# Fitting a minibinder to a streptococcal IPExxxVDY family protein

A phenylalanine faces outward from the strands of our target, an IPExxxVDY family protein from Streptococcus. It shares the binding site with histidines, isoleucines and acidic side chains.

Target sequence: MLGIELRIAINELVVIDRLLKLLDTSHQIDHSHFFYRNVDMDYSETINWKEYFSTPATGYLHLKRIFLGEYIEDAIIIISGNEDKVDFIIEFQAESLTNKEIKNIKNFILESDMSISDKDIEVFYEEY

The 63-residue starting binder: MSEISELIKKFKELGDKIHELKKKLKSGGSSSETEKELKEYQKKFQETQDDLYQAREEERKKQ

This is the structural model for those sequences.
Amino acid sequence: MLGIELRIAINELVVIDRLLKLLDTSHQIDHSHFFYRNVDMDYSETINWKEYFSTPATGYLHLKRIFLGEYIEDAIIIISGNEDKVDFIIEFQAESLTNKEIKNIKNFILESDMSISDKDIEVFYEEY
Amino acid sequence: MSEISELIKKFKELGDKIHELKKKLKSGGSSSETEKELKEYQKKFQETQDDLYQAREEERKKQ
Repeated sequence: MLGIELRIAINELVVIDRLLKLLDTSHQIDHSHFFYRNVDMDYSETINWKEYFSTPATGYLHLKRIFLGEYIEDAIIIISGNEDKVDFIIEFQAESLTNKEIKNIKNFILESDMSISDKDIEVFYEEY
Repeated sequence: MSEISELIKKFKELGDKIHELKKKLKSGGSSSETEKELKEYQKKFQETQDDLYQAREEERKKQ
């Protein structure tokens, strides 16, 4: 079993909403934690990301499934940063991951948003 | 396991625990102990936010 992490550097905050839509997260959120001013808030499509990241913050989403060129069940999304730098992190598990599958996942992301380049996406995996 | 990957795993564990505790409170199994445990885990979640931020900043400095 492999734990797979895609770490995407976000250069424009609007990209966060575009990624959430691309991954087909609507109605797939099992639970979420978006702390703002010490209050544990649920995810909302009305979140103002500029205000949210005006101080360092991390949001967490546990999704029943996401779409990454194919559907992946039981995925985690972590959105972490400040007003200058935000990372969009996708974590999921798979039995295996070939170089071709890595390339397909990256291309799925790259073809959807012109503000994300190959150097902005890092893929990590670890067997456990 | 890298420091960032360890922190992501910790977020998963904390997030799932917080969700479980919130469900206990909603189902009428409320107790002062459950509320205290929830606040403790929420605090741990926030502390882990700080750790992830620092780990990310340290990684960016090396690149």

The binder lays two helices across these strands. Each round makes replacements in the parent, the best design so far. All structures and effects on binding are computed from modelled interfaces, not measured. Numbered residues belong to the binder unless labelled as the target's.

## Round 1

What does I4Y/F11Y/F45N/R56Q do?

Result: Predicted affinity is far lower. In the parent, F11 rests on target T58 and I78, and F45 on target H33, F35 and Y60. Making these side chains more polar may spoil that packing, but the variant cannot be placed reliably.

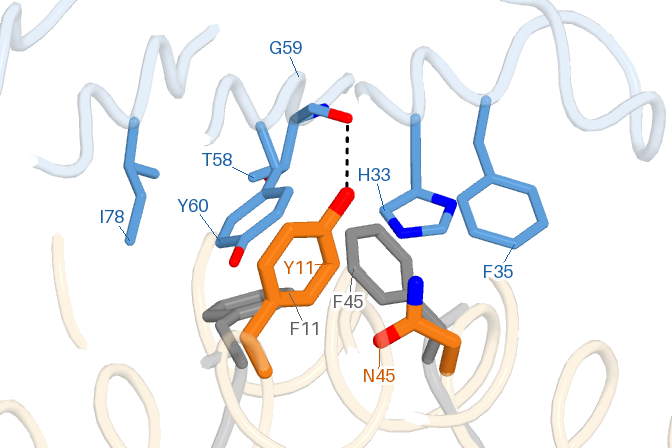
F11Y/F45N is shown with old side chains gray, new ones orange, and target residues, including F35, Y60 and I78, blue. In every panel, a dashed line is a polar contact in that particular model; the text goes by what most predictions agree on, which may be fewer bonds.

## Round 2

How does F11W/K12T fare?

Result: It is predicted to be very harmful. No dependable pose emerges. Tryptophan may crowd target T58 and I78, while threonine may fall short of target I76, which K12 reaches.

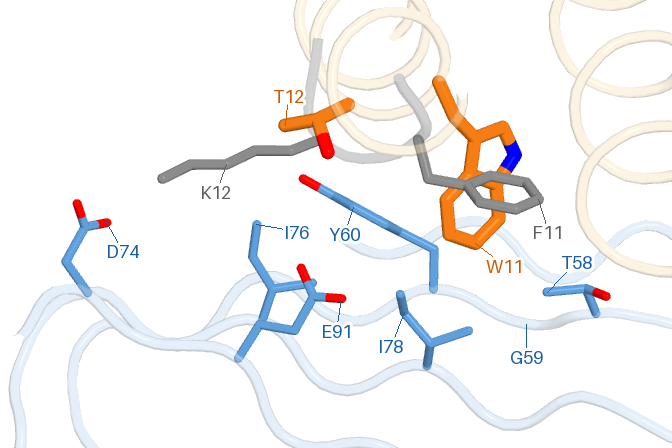
F11W/K12T appears with target T58, I76 and I78.

## Round 3

What follows from G15Y/Q42I?

Result: The pair is predicted to be strongly deleterious. The parent's G15 backbone hydrogen-bonds to target H33, suggesting little room for a ring, and isoleucine cannot keep Q42's hydrogen bond to target D40. The variant's own contacts are uncertain.

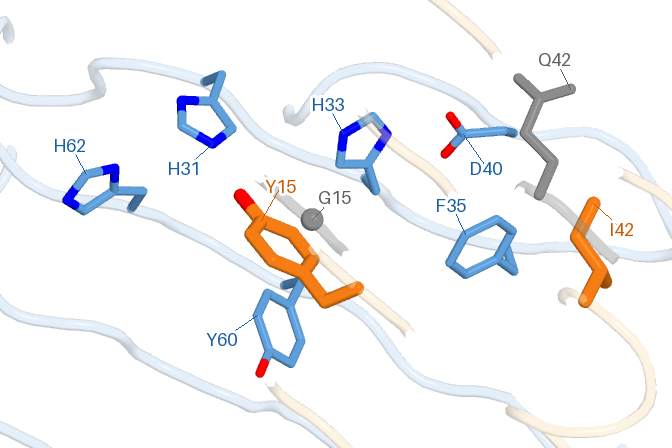
G15Y/Q42I is drawn with target H33, F35 and D40.

## Round 4

What about F11D/I18Q/H19N/Q49Y?

Result: This variant is predicted to bind far more weakly. Its placement is unresolved. Aspartate may bring charge against nonpolar target I78, and tyrosine may forfeit Q49's hydrogen bond to the target T58 backbone.

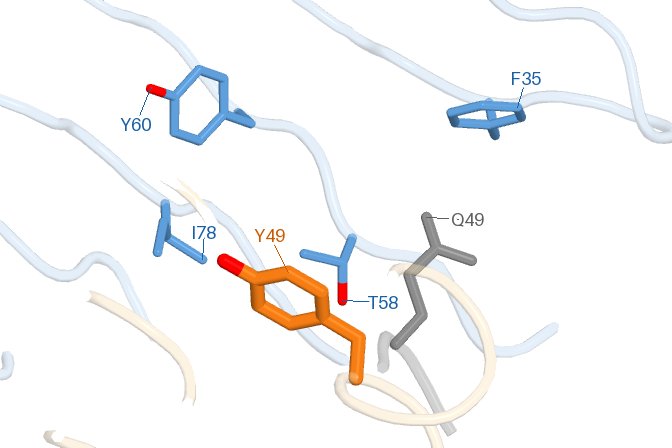
Q49Y, laid onto the parent's pose, appears with target T58 and I78.

## Round 5

How does F45S/E57N compare?

Result: Predicted affinity is lower. S45 only grazes target F35, where phenylalanine meets a cluster of rings, and N57 gives up the salt bridge to target K85. Either loss could matter.

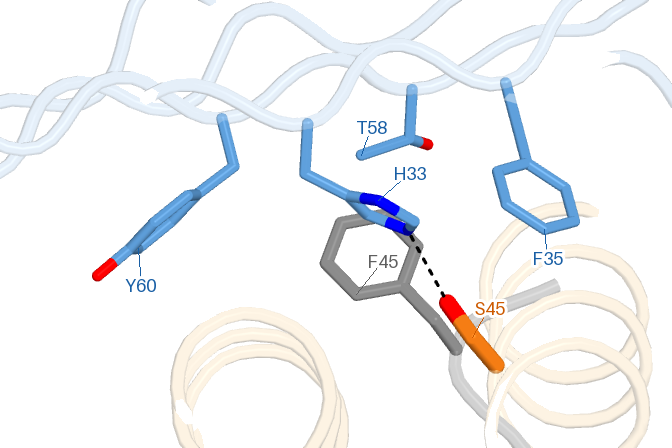
F45S is shown with target H33, F35 and Y60.

## Round 6

What happens with M1R/I18Q?

Result: It is predicted to be harmful. R1 loses methionine's contact with target E126. Q18 still meets target H33, but hydrogen bonds from D16 to target H62 and Q42 to target D40 disappear, suggesting a shifted fit.

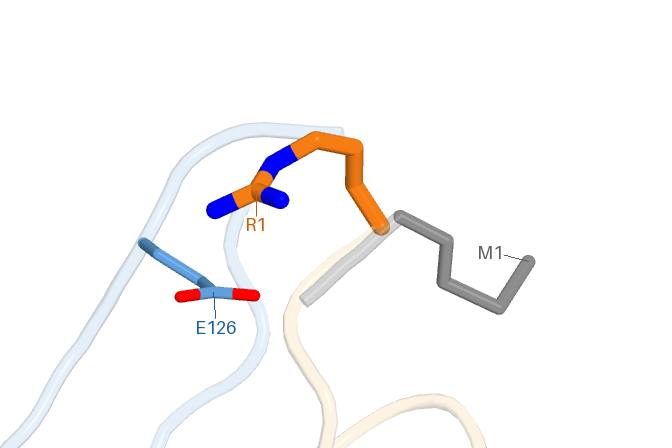
M1R appears with target E126, the parent laid onto the new pose.

## Round 7

Where does F11L/I18M/K23E/E59N lead?

Result: The set is predicted to be neutral. L11 trades target T58 and I78 for target Y60, M18 adds target F35, and N59 drops the salt bridge to target R7. Position 23 makes no lasting contact either way. Gains and losses may cancel.

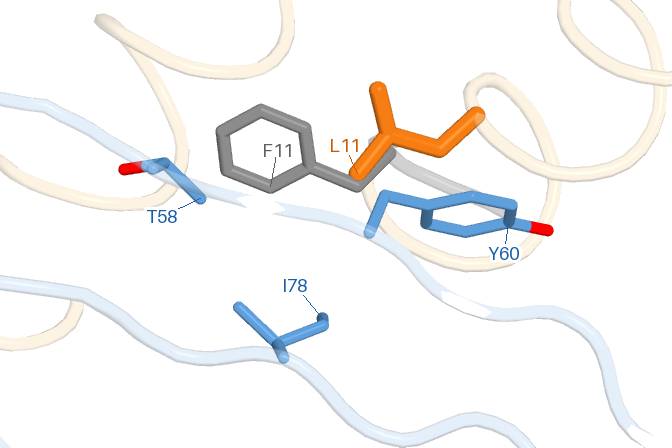
F11L is drawn with target T58, Y60 and I78.

## Round 8

What does K12E/Q49F do?

Result: The variant is predicted to bind more weakly. E12 sits near target E91, probably repelling it. F49 gains packing against target I78 and S80 but loses the hydrogen bond to the target T58 backbone.

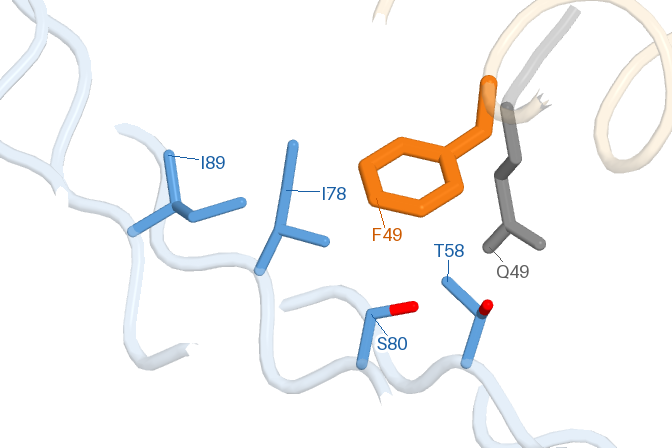
Q49F appears with target T58, I78 and S80, the parent laid onto the new pose.

## Round 9

How does I8Y/F45W fare?

Result: It is predicted to be deleterious. Y8 hydrogen-bonds to target E91 but leaves target E5 and I89, while W45 exchanges target H33 for target T58. Contacts also shift elsewhere, so the larger rings may reseat the helices.

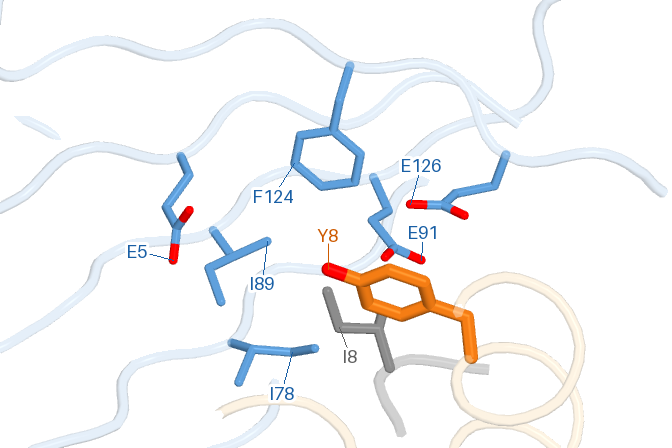
I8Y is shown with target I78, I89, E91 and F124.

## Round 10

What about Q42M/F45L?

Result: Predicted affinity is much lower. No trustworthy pose is available. Methionine cannot reproduce Q42's hydrogen bond to target D40, and leucine may match the target's aromatic patch less well than a flat ring does.

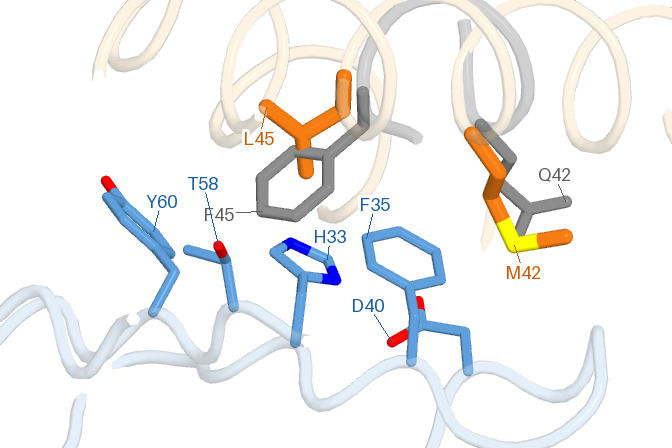
Q42M/F45L appears with target F35, D40 and Y60.

## Round 11

What follows from M1K/K12M?

Result: The pair is predicted to be harmful. K1 gains a salt bridge to target E122, and M12 touches target M1 and I76, while D16 loses its hydrogen bond to target H62. These mixed changes offer no clear explanation.

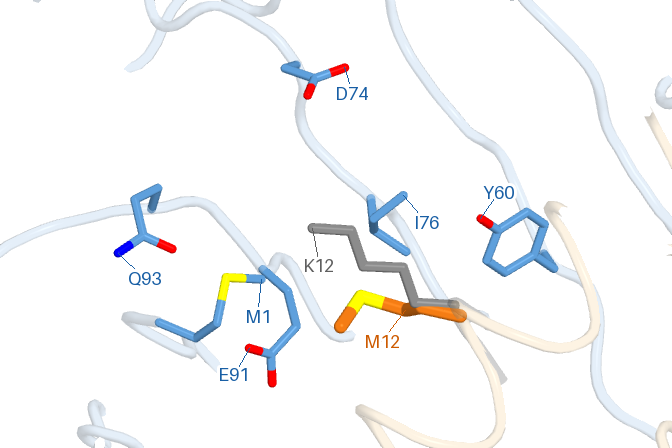
K12M is drawn with target M1, I76 and E91.

## Round 12

How does S5E/H19T compare?

Result: It is predicted to bind more weakly. The parent's S5 hydrogen-bonds to target E5, which may repel a glutamate, and H19 leans on target H31. The new arrangement is too uncertain to interpret.

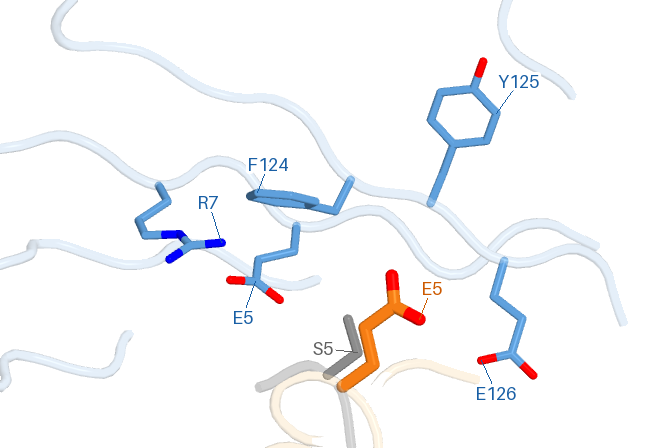
S5E is shown with target E5, R7 and E126.

## Round 13

What happens with Q46L/R56L?

Result: The pair is predicted to be beneficial, and the variant becomes the parent. L46 stays against target F35 without glutamine's hydrogen bond to target N38. L56 surrenders a salt bridge to target D87 but reaches target I89 and removes a positive charge near target R7. Nonpolar packing and reduced repulsion may outweigh the lost polar bonds.

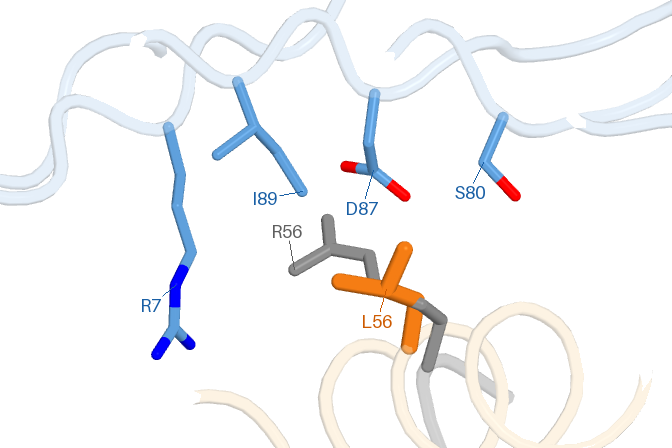
R56L appears with target R7, D87 and I89.

## Round 14

Where does K12L/D16Y lead?

Result: Predicted affinity is about the same. L12 swaps this parent's salt bridge to target E91 for added packing on target Y60 and I78. That may offset Y16's loss of hydrogen bonds to target H31 and H62.

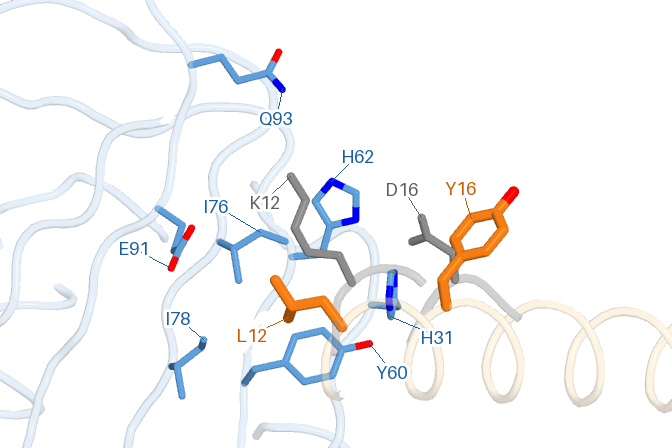
K12L/D16Y is drawn with target H31, Y60, H62 and I76.

## Round 15

What does K12R/E59N do?

Result: Predicted affinity is higher, and both replacements carry forward. R12 keeps its contacts with target I76 and E91 and adds a salt bridge and backbone hydrogen bond to target D74. Arginine's broad charged tip seems suited to spanning these acids. N59 hydrogen-bonds to target E122, whereas E59 only brushes target R7.

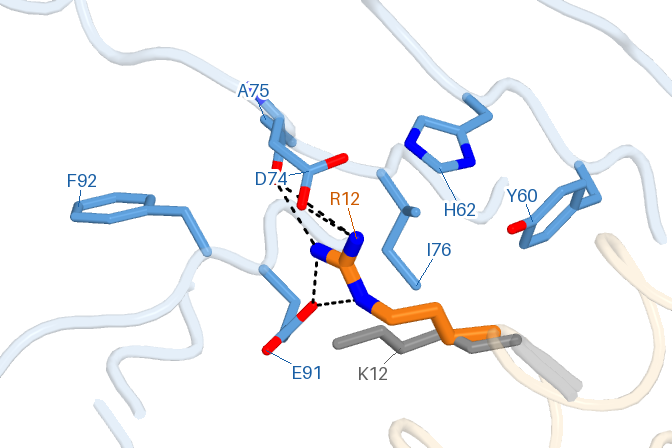
K12R is shown with target D74, I76 and E91.

## Round 16

How does I4P/K22E fare?

Result: It is predicted to be harmless, and the parent stays. P4 keeps contact with target F124, while E22 turns a salt bridge with target D40 into a like-charge encounter. A new bridge from K9 to target E126 may compensate.

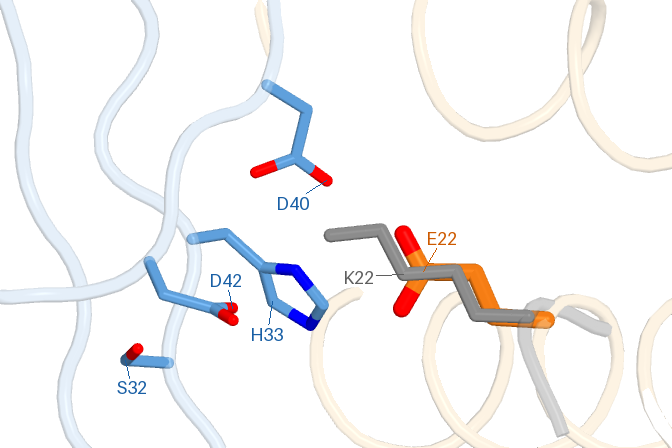
K22E appears with target H33 and D40.

## Round 17

What about I4K/I18L/G28N/L52F?

Result: The set is predicted to be helpful and is kept. K4 forms salt bridges with target E5 and E122 while still touching target F124. L18 extends its packing to target F35, and F52 to target S80. N28, in the loop, has no stable target contact. Charge pairing and fuller packing may both contribute.

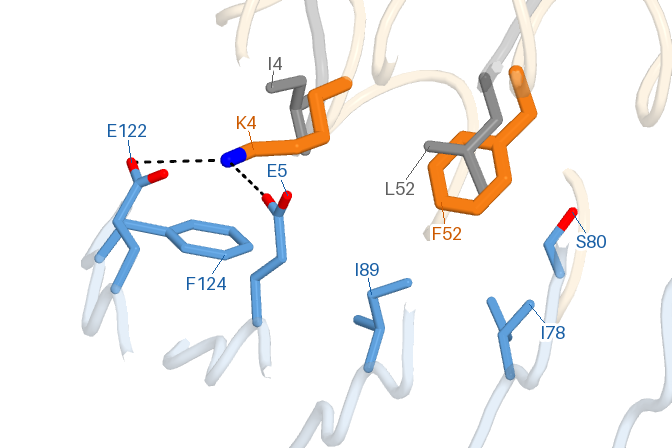
I4K/L52F is drawn with target E5, S80, I89 and E122.

## The final design

The best design carries I4K/K12R/I18L/G28N/Q46L/L52F/R56L/E59N and is predicted to bind far more tightly than the start, in a confidently modelled pose.

Final sequence: MSEKSELIKKFRELGDKLHELKKKLKSNGSSSETEKELKEYQKKFLETQDDFYQALEENRKKQ

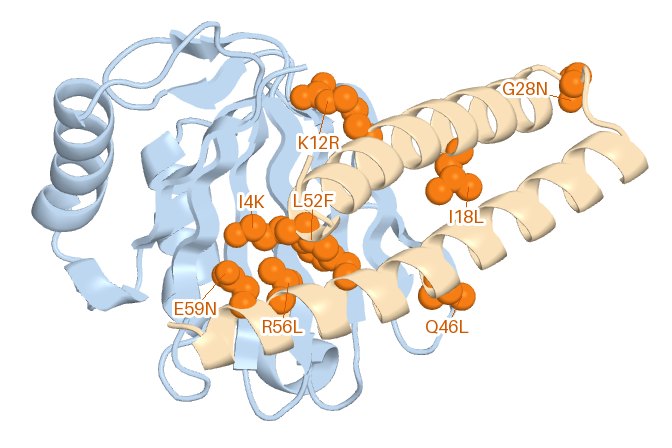
The whole complex shows the target pale blue, the binder pale orange and the replaced side chains as orange spheres.

## What this target wants

Every round combines replacements, so individual preferences are inferences. The predictions favor nonpolar packing along the strands: I8 and F11 on target I78, L18, F45 and L46 around target F35, and F52 on target I89, with L56 nearby. They also favor a tiny residue at 15 and hydrogen-bonding glutamines at 42 and 49.

Around that core, they favor long positive side chains facing acids, with K4 at target E5 and E122 and R12 at target D74 and E91, plus a neutral amide at 59.

The predictions argue against replacing F45, against larger or more polar residues at 11, against bulky rings at 8, 15 and 49, and against acids at 5 and 12.